A binder for this site on a Rhizobiaceae 4'-phosphopantetheinyl transferase family protein faces a mixed surface. Aliphatic and aromatic side chains on helices and loops lie close to acidic and basic ones, so covering the nonpolar parts risks cutting charged groups off from water. The binder is a nanobody, numbered sequentially along its chain rather than by an antibody scheme. All structures and outcomes here come from a structure prediction model, and real binding may differ.

Target sequence: MGCILTQKADCGLDVEQIGRVDYRHLVPTVLAPEERSALLGLAEADRPDRFCEIWTLKEAYLKGRGLGISYPIRNISFSGFDGNRRCRVVGDERDDGSTWHFWSRPFAGAYSAAAAVRTQRDDVKFSATFIKDLP

Starting nanobody: DVQLVESGGGLVQAGGSLGLSCAASGTIYGTYAMGWYRQAPGKQREMVATSYVGGTTNYADSAKGRFTISRDNAKNTVYLQMNSLKPEDTAVYYCNYLRRSSSSPLSPYWGQGTQVTVSS

Here is the predicted structure of the unmutated complex.
């Protein structure tokens, strides 16, 4: 379980267990074409982690936007995995993804976590706190 | 908690048509996508067609113009109409439901598959 806190900024968080689902069969349904091409360029051993990272980024973005389950998730394309994660959103007049900042990291050895925040600032810093012993 | 039952497979001559259906039972809310995948011997399972809950569809290049996906939400059933069938369409066809909700992780469900054989 995860929680994200901001002051008056749209934000979202998602956490998913890496490998819980077989990514190979979901790639064409879930990933944008550019994401599929980039994923297939990785060594096979790295692909489950990257798929899970992309999925959690998409979920964090959608949660931050407050979009329902019918949003066409293939229209969101993430890149920048060697540095600053960013997204492009195709065919959405209300948001092209450019005002959003993203964070993603492996978590607790078996999970991927991602966060999204909408802001015009370019100096966004993410801080994560692991809470181990909840009652 | 979701059970999928495919039907409609069989043997058909090249140039023929075949309709597949997949009925879902159990708790079906939060459905993001319903679709069809196929796997031919010695090949990877591939997407054929996907129907998204918002009405958008996606087809593999090999299926465009020949196959049509549709759904009946009242019956929780997805259909694949396959026309102008070719021997290379021979495969086991799998129904796929993909659940997504604002509070639940991505949850794929798969049917057991139905054989489609297209003879030359």
């Amino acid at each position: 379980m995860g929680c994200i806190l901001t002051q008056k900024a749209d934000c979202g968080l998602d956490v998913e267990q890496i490998g819980r689902v077989d990514y190979r069969h979901l790639v064409p349904t879930v990933l944008a074409p550019e994401e599929r091409s980039a994923l297939l360029g990785l060594a096979e051993a790295d692909r489950p982690d990257r798929f899970c990272e992309i999925w959690t980024l998409k979920e964090a973005y959608l949660k931050g936007r407050g979009l329902g389950i019918s949003y066409p998730i293939r229209n969101i394309s993430f890149s920048g995995f060697d540095g600053n994660r960013r997204c492009r959103v195709v065919g959405d007049e209300r948001d092209d993804g450019s005002t959003w900042h993203f964070w993603s990291r492996p978590f607790a050895g078996a999970y991927s976590a991602a966060a999204a925040v909408r802001t015009q600032r370019d100096d966004v810093k993410f801080s994560a706190t692991f809470i181990k012993d909840l009652p | 908690d979701v059970q999928l039952v495919e039907s409609g497979g069989g043997l058909v001559q090249a140039g023929g048509s075949l309709g597949l259906s997949c009925a879902a039972s159990g708790t079906i809310y939060g459905t993001y996508a319903m679709g069809w995948y196929r796997q031919a011997p010695g090949k990877q399972r591939e997407m054929v067609a996907t129907s998204y809950v918002g009405g958008t569809t996606n087809y593999a290049d090999s299926a465009k113009g020949r196959f049509t996906i549709s759904r009946d939400n009242a019956k929780n059933t997805v259909y694949l109409q396959m026309n102008s069938l070719k021997p290379e369409d021979t495969a086991v066809y799998y129904c796929n439901y993909l659940r997504r909700s604002s509070s639940s992780p991505l949850s794929p469900y798969w049917g057991q598959g139905t054989q489609v054989t297209v003879s030359s």

The starting nanobody has no reliable predicted placement on the target. Each mutant is compared with the parent sequence, meaning the best design up to that point, and all swaps are in the nanobody.

The first mutant, L98I+P108L, changes two CDR3 residues that have no dependable contacts to begin with. It is predicted to boost binding and becomes the parent sequence. I98 now rests against target L26 and T29, and L108 against L26. Together they plausibly give the loop a nonpolar footing on that helix.

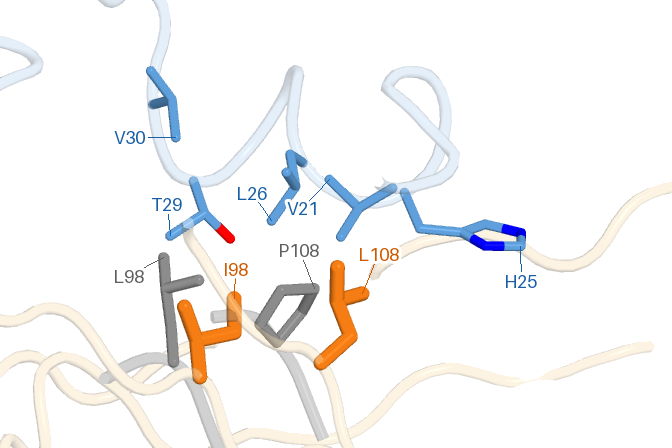
L98I+P108L near target L26 and T29, with old side chains gray, new ones orange and target residues blue. Dashes in these pictures mark polar contacts in a single prediction; only those that persist from model to model count as bonds in the text.

In V53A+R100Y, the CDR2 valine starts against target S70. The CDR3 arginine lies on target W55 and I69, forms a salt bridge with E59 and hydrogen-bonds to the I69 backbone. The modelled interaction gets stronger, and both swaps are kept. A53 touches target I69, while Y100 hydrogen-bonds to D14 and lies against W55 and E59; binder Y32 leaves target T29. A ring with a polar tip may suit this mixed patch well enough to replace the salt bridge.

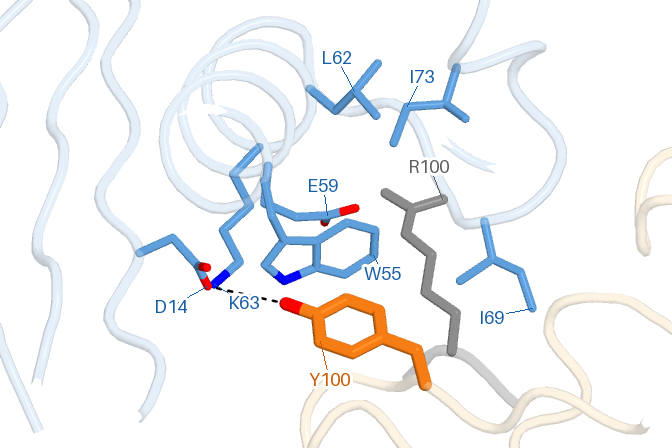
R100Y beside target D14, W55, E59 and I69.

Y100A+L106I removes that ring and alters a CDR3 leucine that contacts target V21, L26 and W55 and hydrogen-bonds through its backbone to R20. The mutant underperforms badly in silico and is dropped. No convincing complex forms, perhaps because alanine leaves a gap or because isoleucine branches too near the backbone.

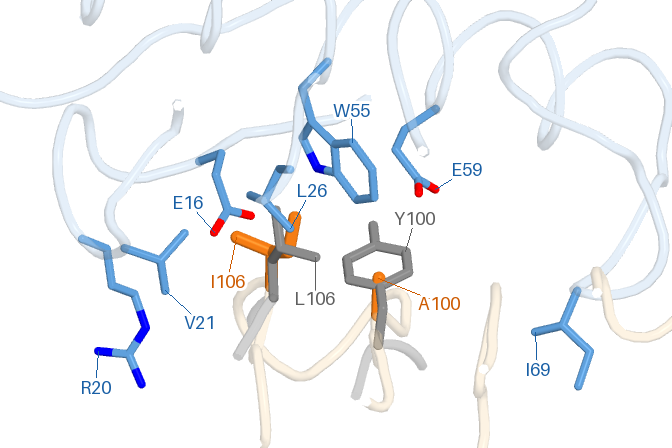
Y100A+L106I among target V21, L26, W55 and E59.

Y52H+I98Y+L106Q changes the same leucine, the isoleucine on target L26 and T29, and a CDR2 tyrosine that leans on T29 and hydrogen-bonds to its backbone. This combination is expected to hurt greatly and is discarded. The model cannot settle on a placement. Glutamine among nonpolar groups, crowding at 98 and shorter reach at 52 are all possible causes.

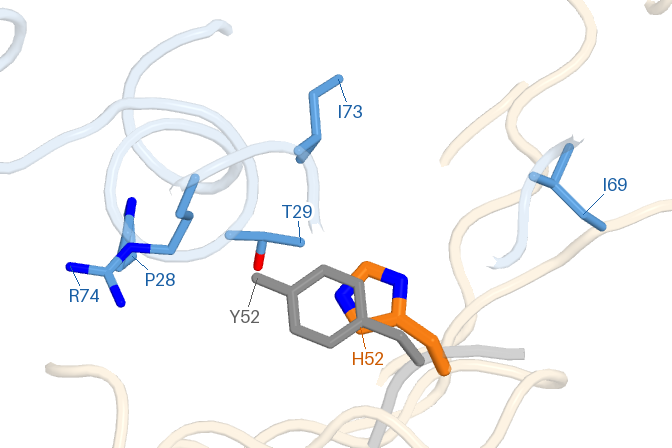
Y52H, laid onto the earlier design's pose, near target P28 and T29.

Y32F takes the hydroxyl off a CDR1 tyrosine lying against target W55 and I69. This single swap is expected to help and enters the parent sequence. F32 sits on target I69 and I73, and binder Y100 gains a hydrogen bond to target E59. The hydroxyl probably gained little in such nonpolar surroundings.

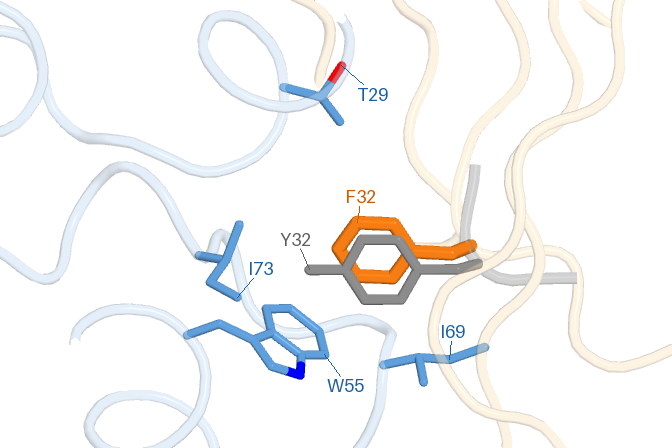
Y32F with target W55, I69 and I73.

L106Y replaces the leucine, which now contacts target L26 and W55 and keeps its backbone bond to R20. The modelled interaction gets much weaker, so leucine stays. With no credible complex, contacts cannot explain the result, though a buried hydroxyl without a partner would be costly.

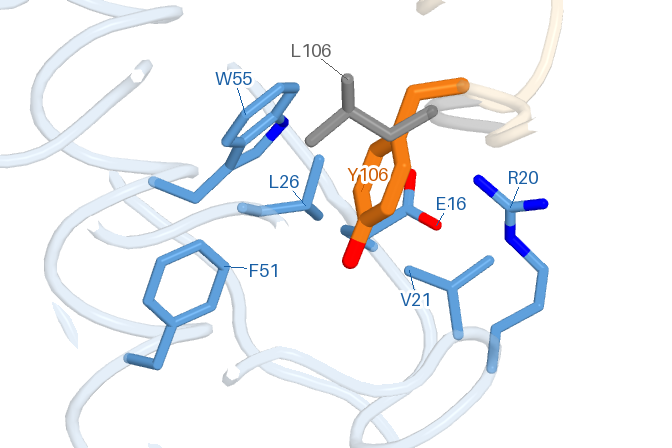
L106Y near target V21, L26, F51 and W55.

A53V restores valine where alanine touches target I69. Predicted binding is essentially unchanged, and the swap is not kept. V53 reaches target I69 and S70, and binder Y100 also meets I69, but the added contact appears to matter little.

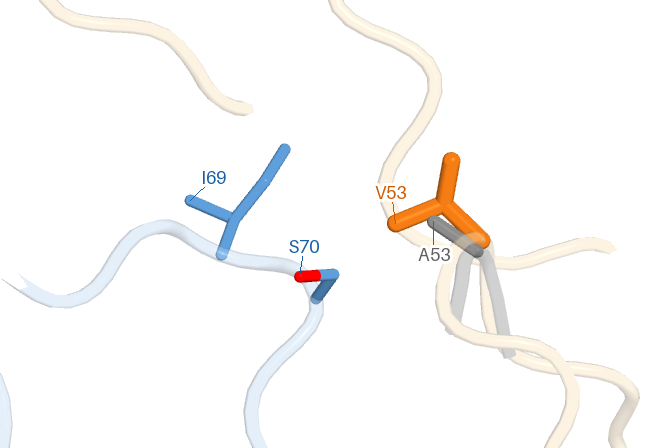
A53V beside target I69 and S70.

T31M+L106W pairs a change at a CDR1 threonine that grazes target I69 with another at the leucine on L26 and W55. The mutant performs about as well as the parent sequence in silico and is set aside. M31 finds no stable partner. W106 spreads over target V21, L26, V30 and W55 without the backbone bond to R20, and binder Y100 gains hydrogen bonds to target E16 and W55. However, binder F32 loses target I73 and binder A53 loses target I69, so gains and losses may cancel. There is evidently room for a large ring at 106, which argues against size alone as tyrosine's problem.

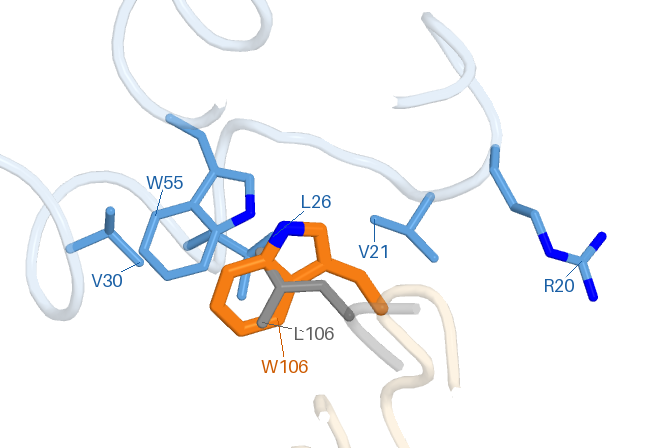
L106W among target V21, L26, V30 and W55.

P105G+L106W combines the same replacement of leucine with removal of the neighbouring proline, which rests on target R20. This pair outperforms in silico and is carried forward. W106 covers the same target residues as before, while G105 only brushes E16. Binder F32 adds target V30, and Y100 engages target E16 while giving up its hydrogen bond to E59; binder A53 leaves target I69. Glycine may let the loop relax around the indole, although it is never tested alone and this mutant also lacks T31M.

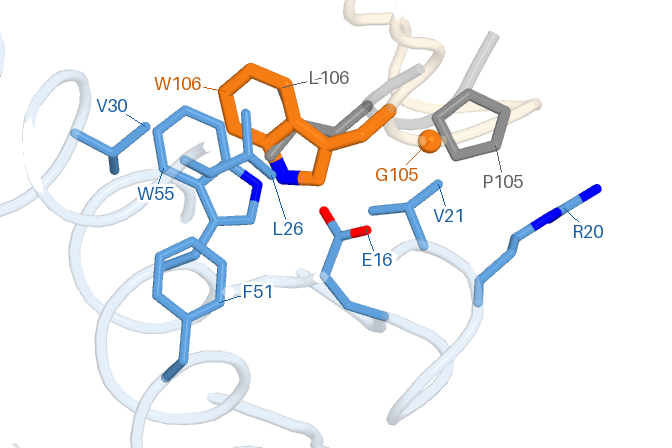
P105G+L106W near target E16, R20, L26, V30 and W55.

N58K+G105N alters that glycine and a CDR2 asparagine that hydrogen-bonds to the target P28 backbone and to R74, against which it also rests. The swaps are predicted to diminish binding sharply and are rejected. No dependable placement remains. Lysine could be repelled by target R74, or the loop may tolerate asparagine poorly at 105.

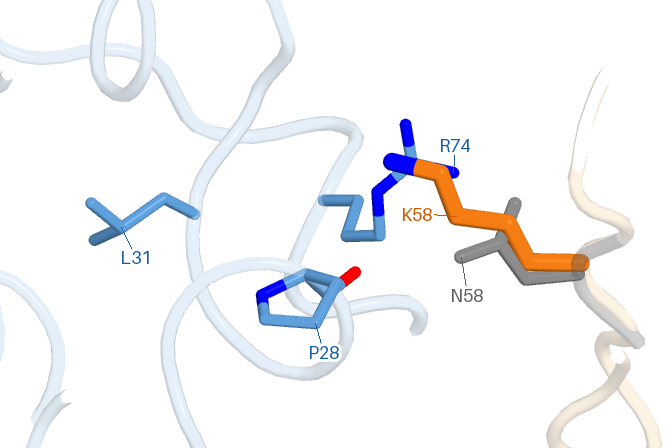
N58K, laid onto the earlier design's pose, near target P28 and R74.

Y100K+W106H replaces both CDR3 rings. The tyrosine hydrogen-bonds to target E16 and W55 and also touches E59 and I69, while the tryptophan covers V21, L26, V30 and W55. Here the modelled interaction gets far weaker, and the parent sequence stands. K100 retains only target E59, and H106 only W55. Binder F32 and L108 lose target V30 and L26 respectively, although binder A53 regains I69. A positive charge near the acids apparently cannot repay so much lost nonpolar contact.

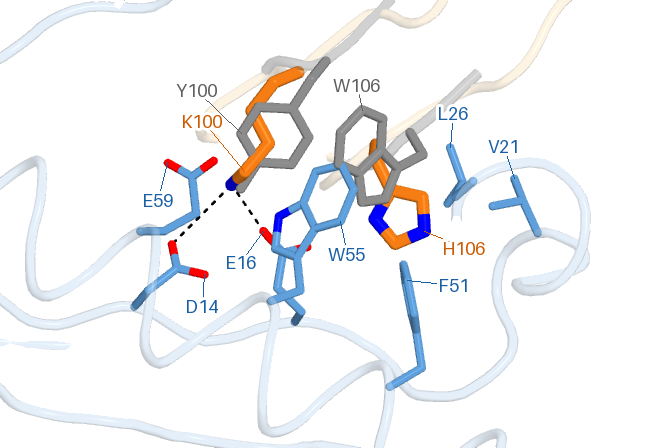
Y100K+W106H with target E16, L26, W55 and E59.

N58D+G105P returns to the asparagine on target P28 and R74 and the glycine near E16. It is expected to hurt severely and is not retained. The complex is again unresolved. Aspartate might complement target R74, but it cannot donate a hydrogen bond to the P28 carbonyl, and proline stiffens the loop. Since both mutants at 58 also remove G105, neither position can be blamed alone.

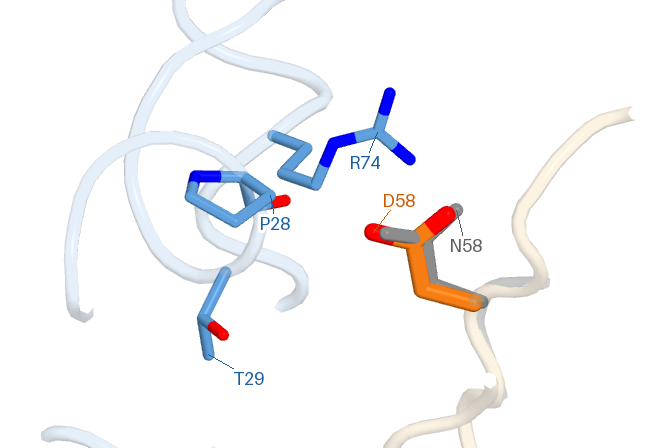
N58D, laid onto the earlier design's pose, near target P28, T29 and R74.

G30N+T31M+A53V changes peripheral residues: binder G30 and T31 skim target I69, and A53 skims S70. The mutant is predicted to boost binding and becomes the parent sequence. N30 and M31 still only graze target I69, while V53 settles against S70. Valine alone made no difference earlier, and these contacts do not clearly explain the gain.

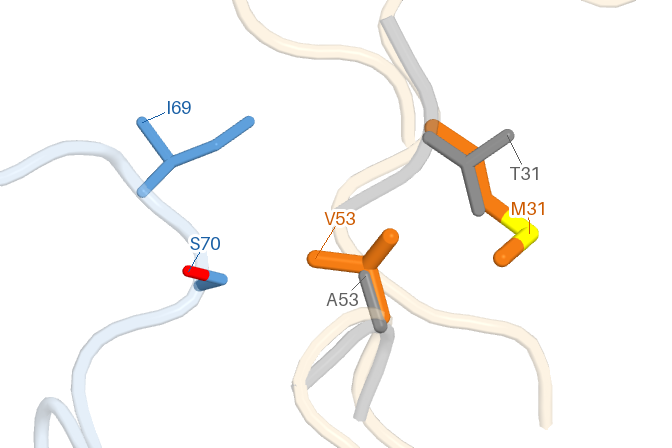
A53V and T31M near target I69 and S70.

F32I+Y100H replaces the phenylalanine on target T29, V30, I69 and I73, and the tyrosine spanning E16, W55, E59 and I69. It underperforms in silico and is dropped. I32 keeps only target I69. H100 hydrogen-bonds to target E16, W55 and E59 but no longer reaches I69. Binder I98 picks up target T29, and binder N58 stops resting against target R74. Extra hydrogen bonding seemingly fails to offset the reduced coverage.

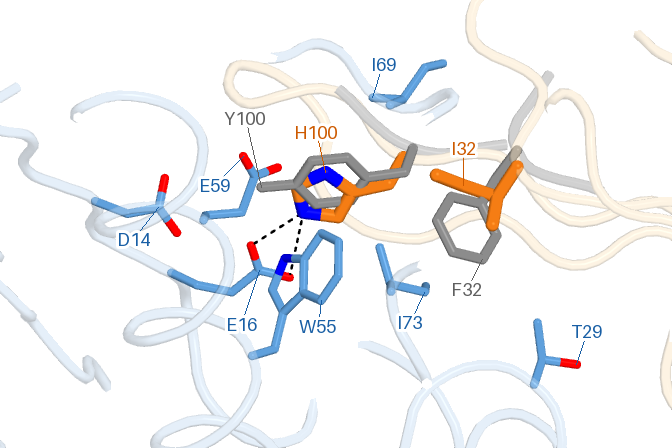
F32I+Y100H among target E16, T29, W55, E59, I69 and I73.

G54N adds a side chain to a CDR2 glycine that lightly touches target S70. Little change in binding is predicted, so glycine stays. N54 lies against target S70 and hydrogen-bonds to its backbone, which may merely replace a bond to water.

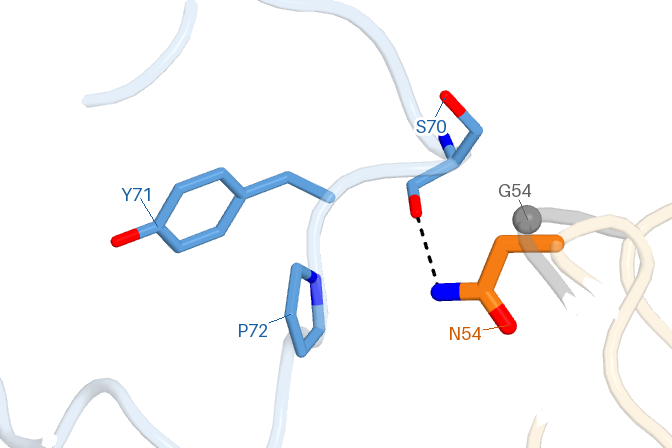
G54N beside target S70, Y71 and P72.

The best design is therefore the G30N+T31M+A53V mutant, which also carries Y32F, L98I, R100Y, P105G, L106W and P108L and has regained its original V53. It far outperforms the start in silico, with a confidently modelled interface.

Final nanobody: DVQLVESGGGLVQAGGSLGLSCAASGTIYNMFAMGWYRQAPGKQREMVATSYVGGTTNYADSAKGRFTISRDNAKNTVYLQMNSLKPEDTAVYYCNYIRYSSSSGWSLYWGQGTQVTVSS

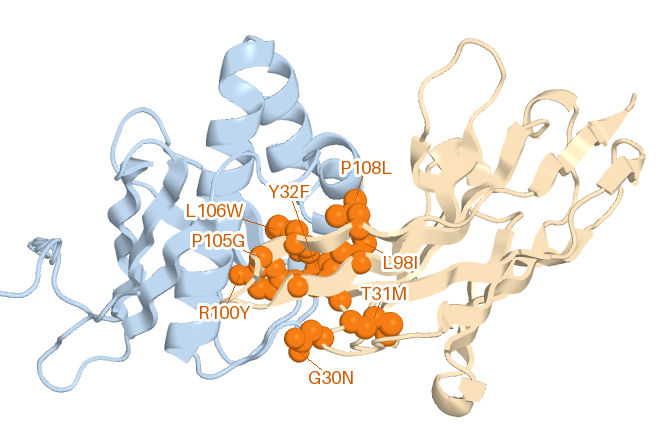
The whole final complex, with the target pale blue, the binder pale orange and side chains that differ from the start as orange spheres.

The predictions favor broad nonpolar coverage edged with hydrogen bonds. Binder W106, L108 and I98 share the target patch formed by V21, L26, V30 and W55, with glycine at 105 accompanying the tryptophan. An unsubstituted phenyl ring at binder 32 bridges target T29, V30, I69 and I73. At binder 100 they favor tyrosine, which combines a flat face with hydrogen bonds to target E16 and W55. Binder Y52 and N58 bond to the target backbone at T29 and P28, and N58 also bonds to R74. Contacts never varied directly complete the interface: framework Y37, R45 and W110 on target H25, framework M47 on target P28, binder S102 bonding to target K63, and the binder S104 backbone to target R20.

The predictions disfavor tyrosine at binder 106 most directly. On the evidence of combined swaps, they also disfavor smaller polar residues there, loss of the large rings at 32 and 100, and charge at 58 together with loss of G105. Extra contacts around target S70 offer little predicted benefit on their own.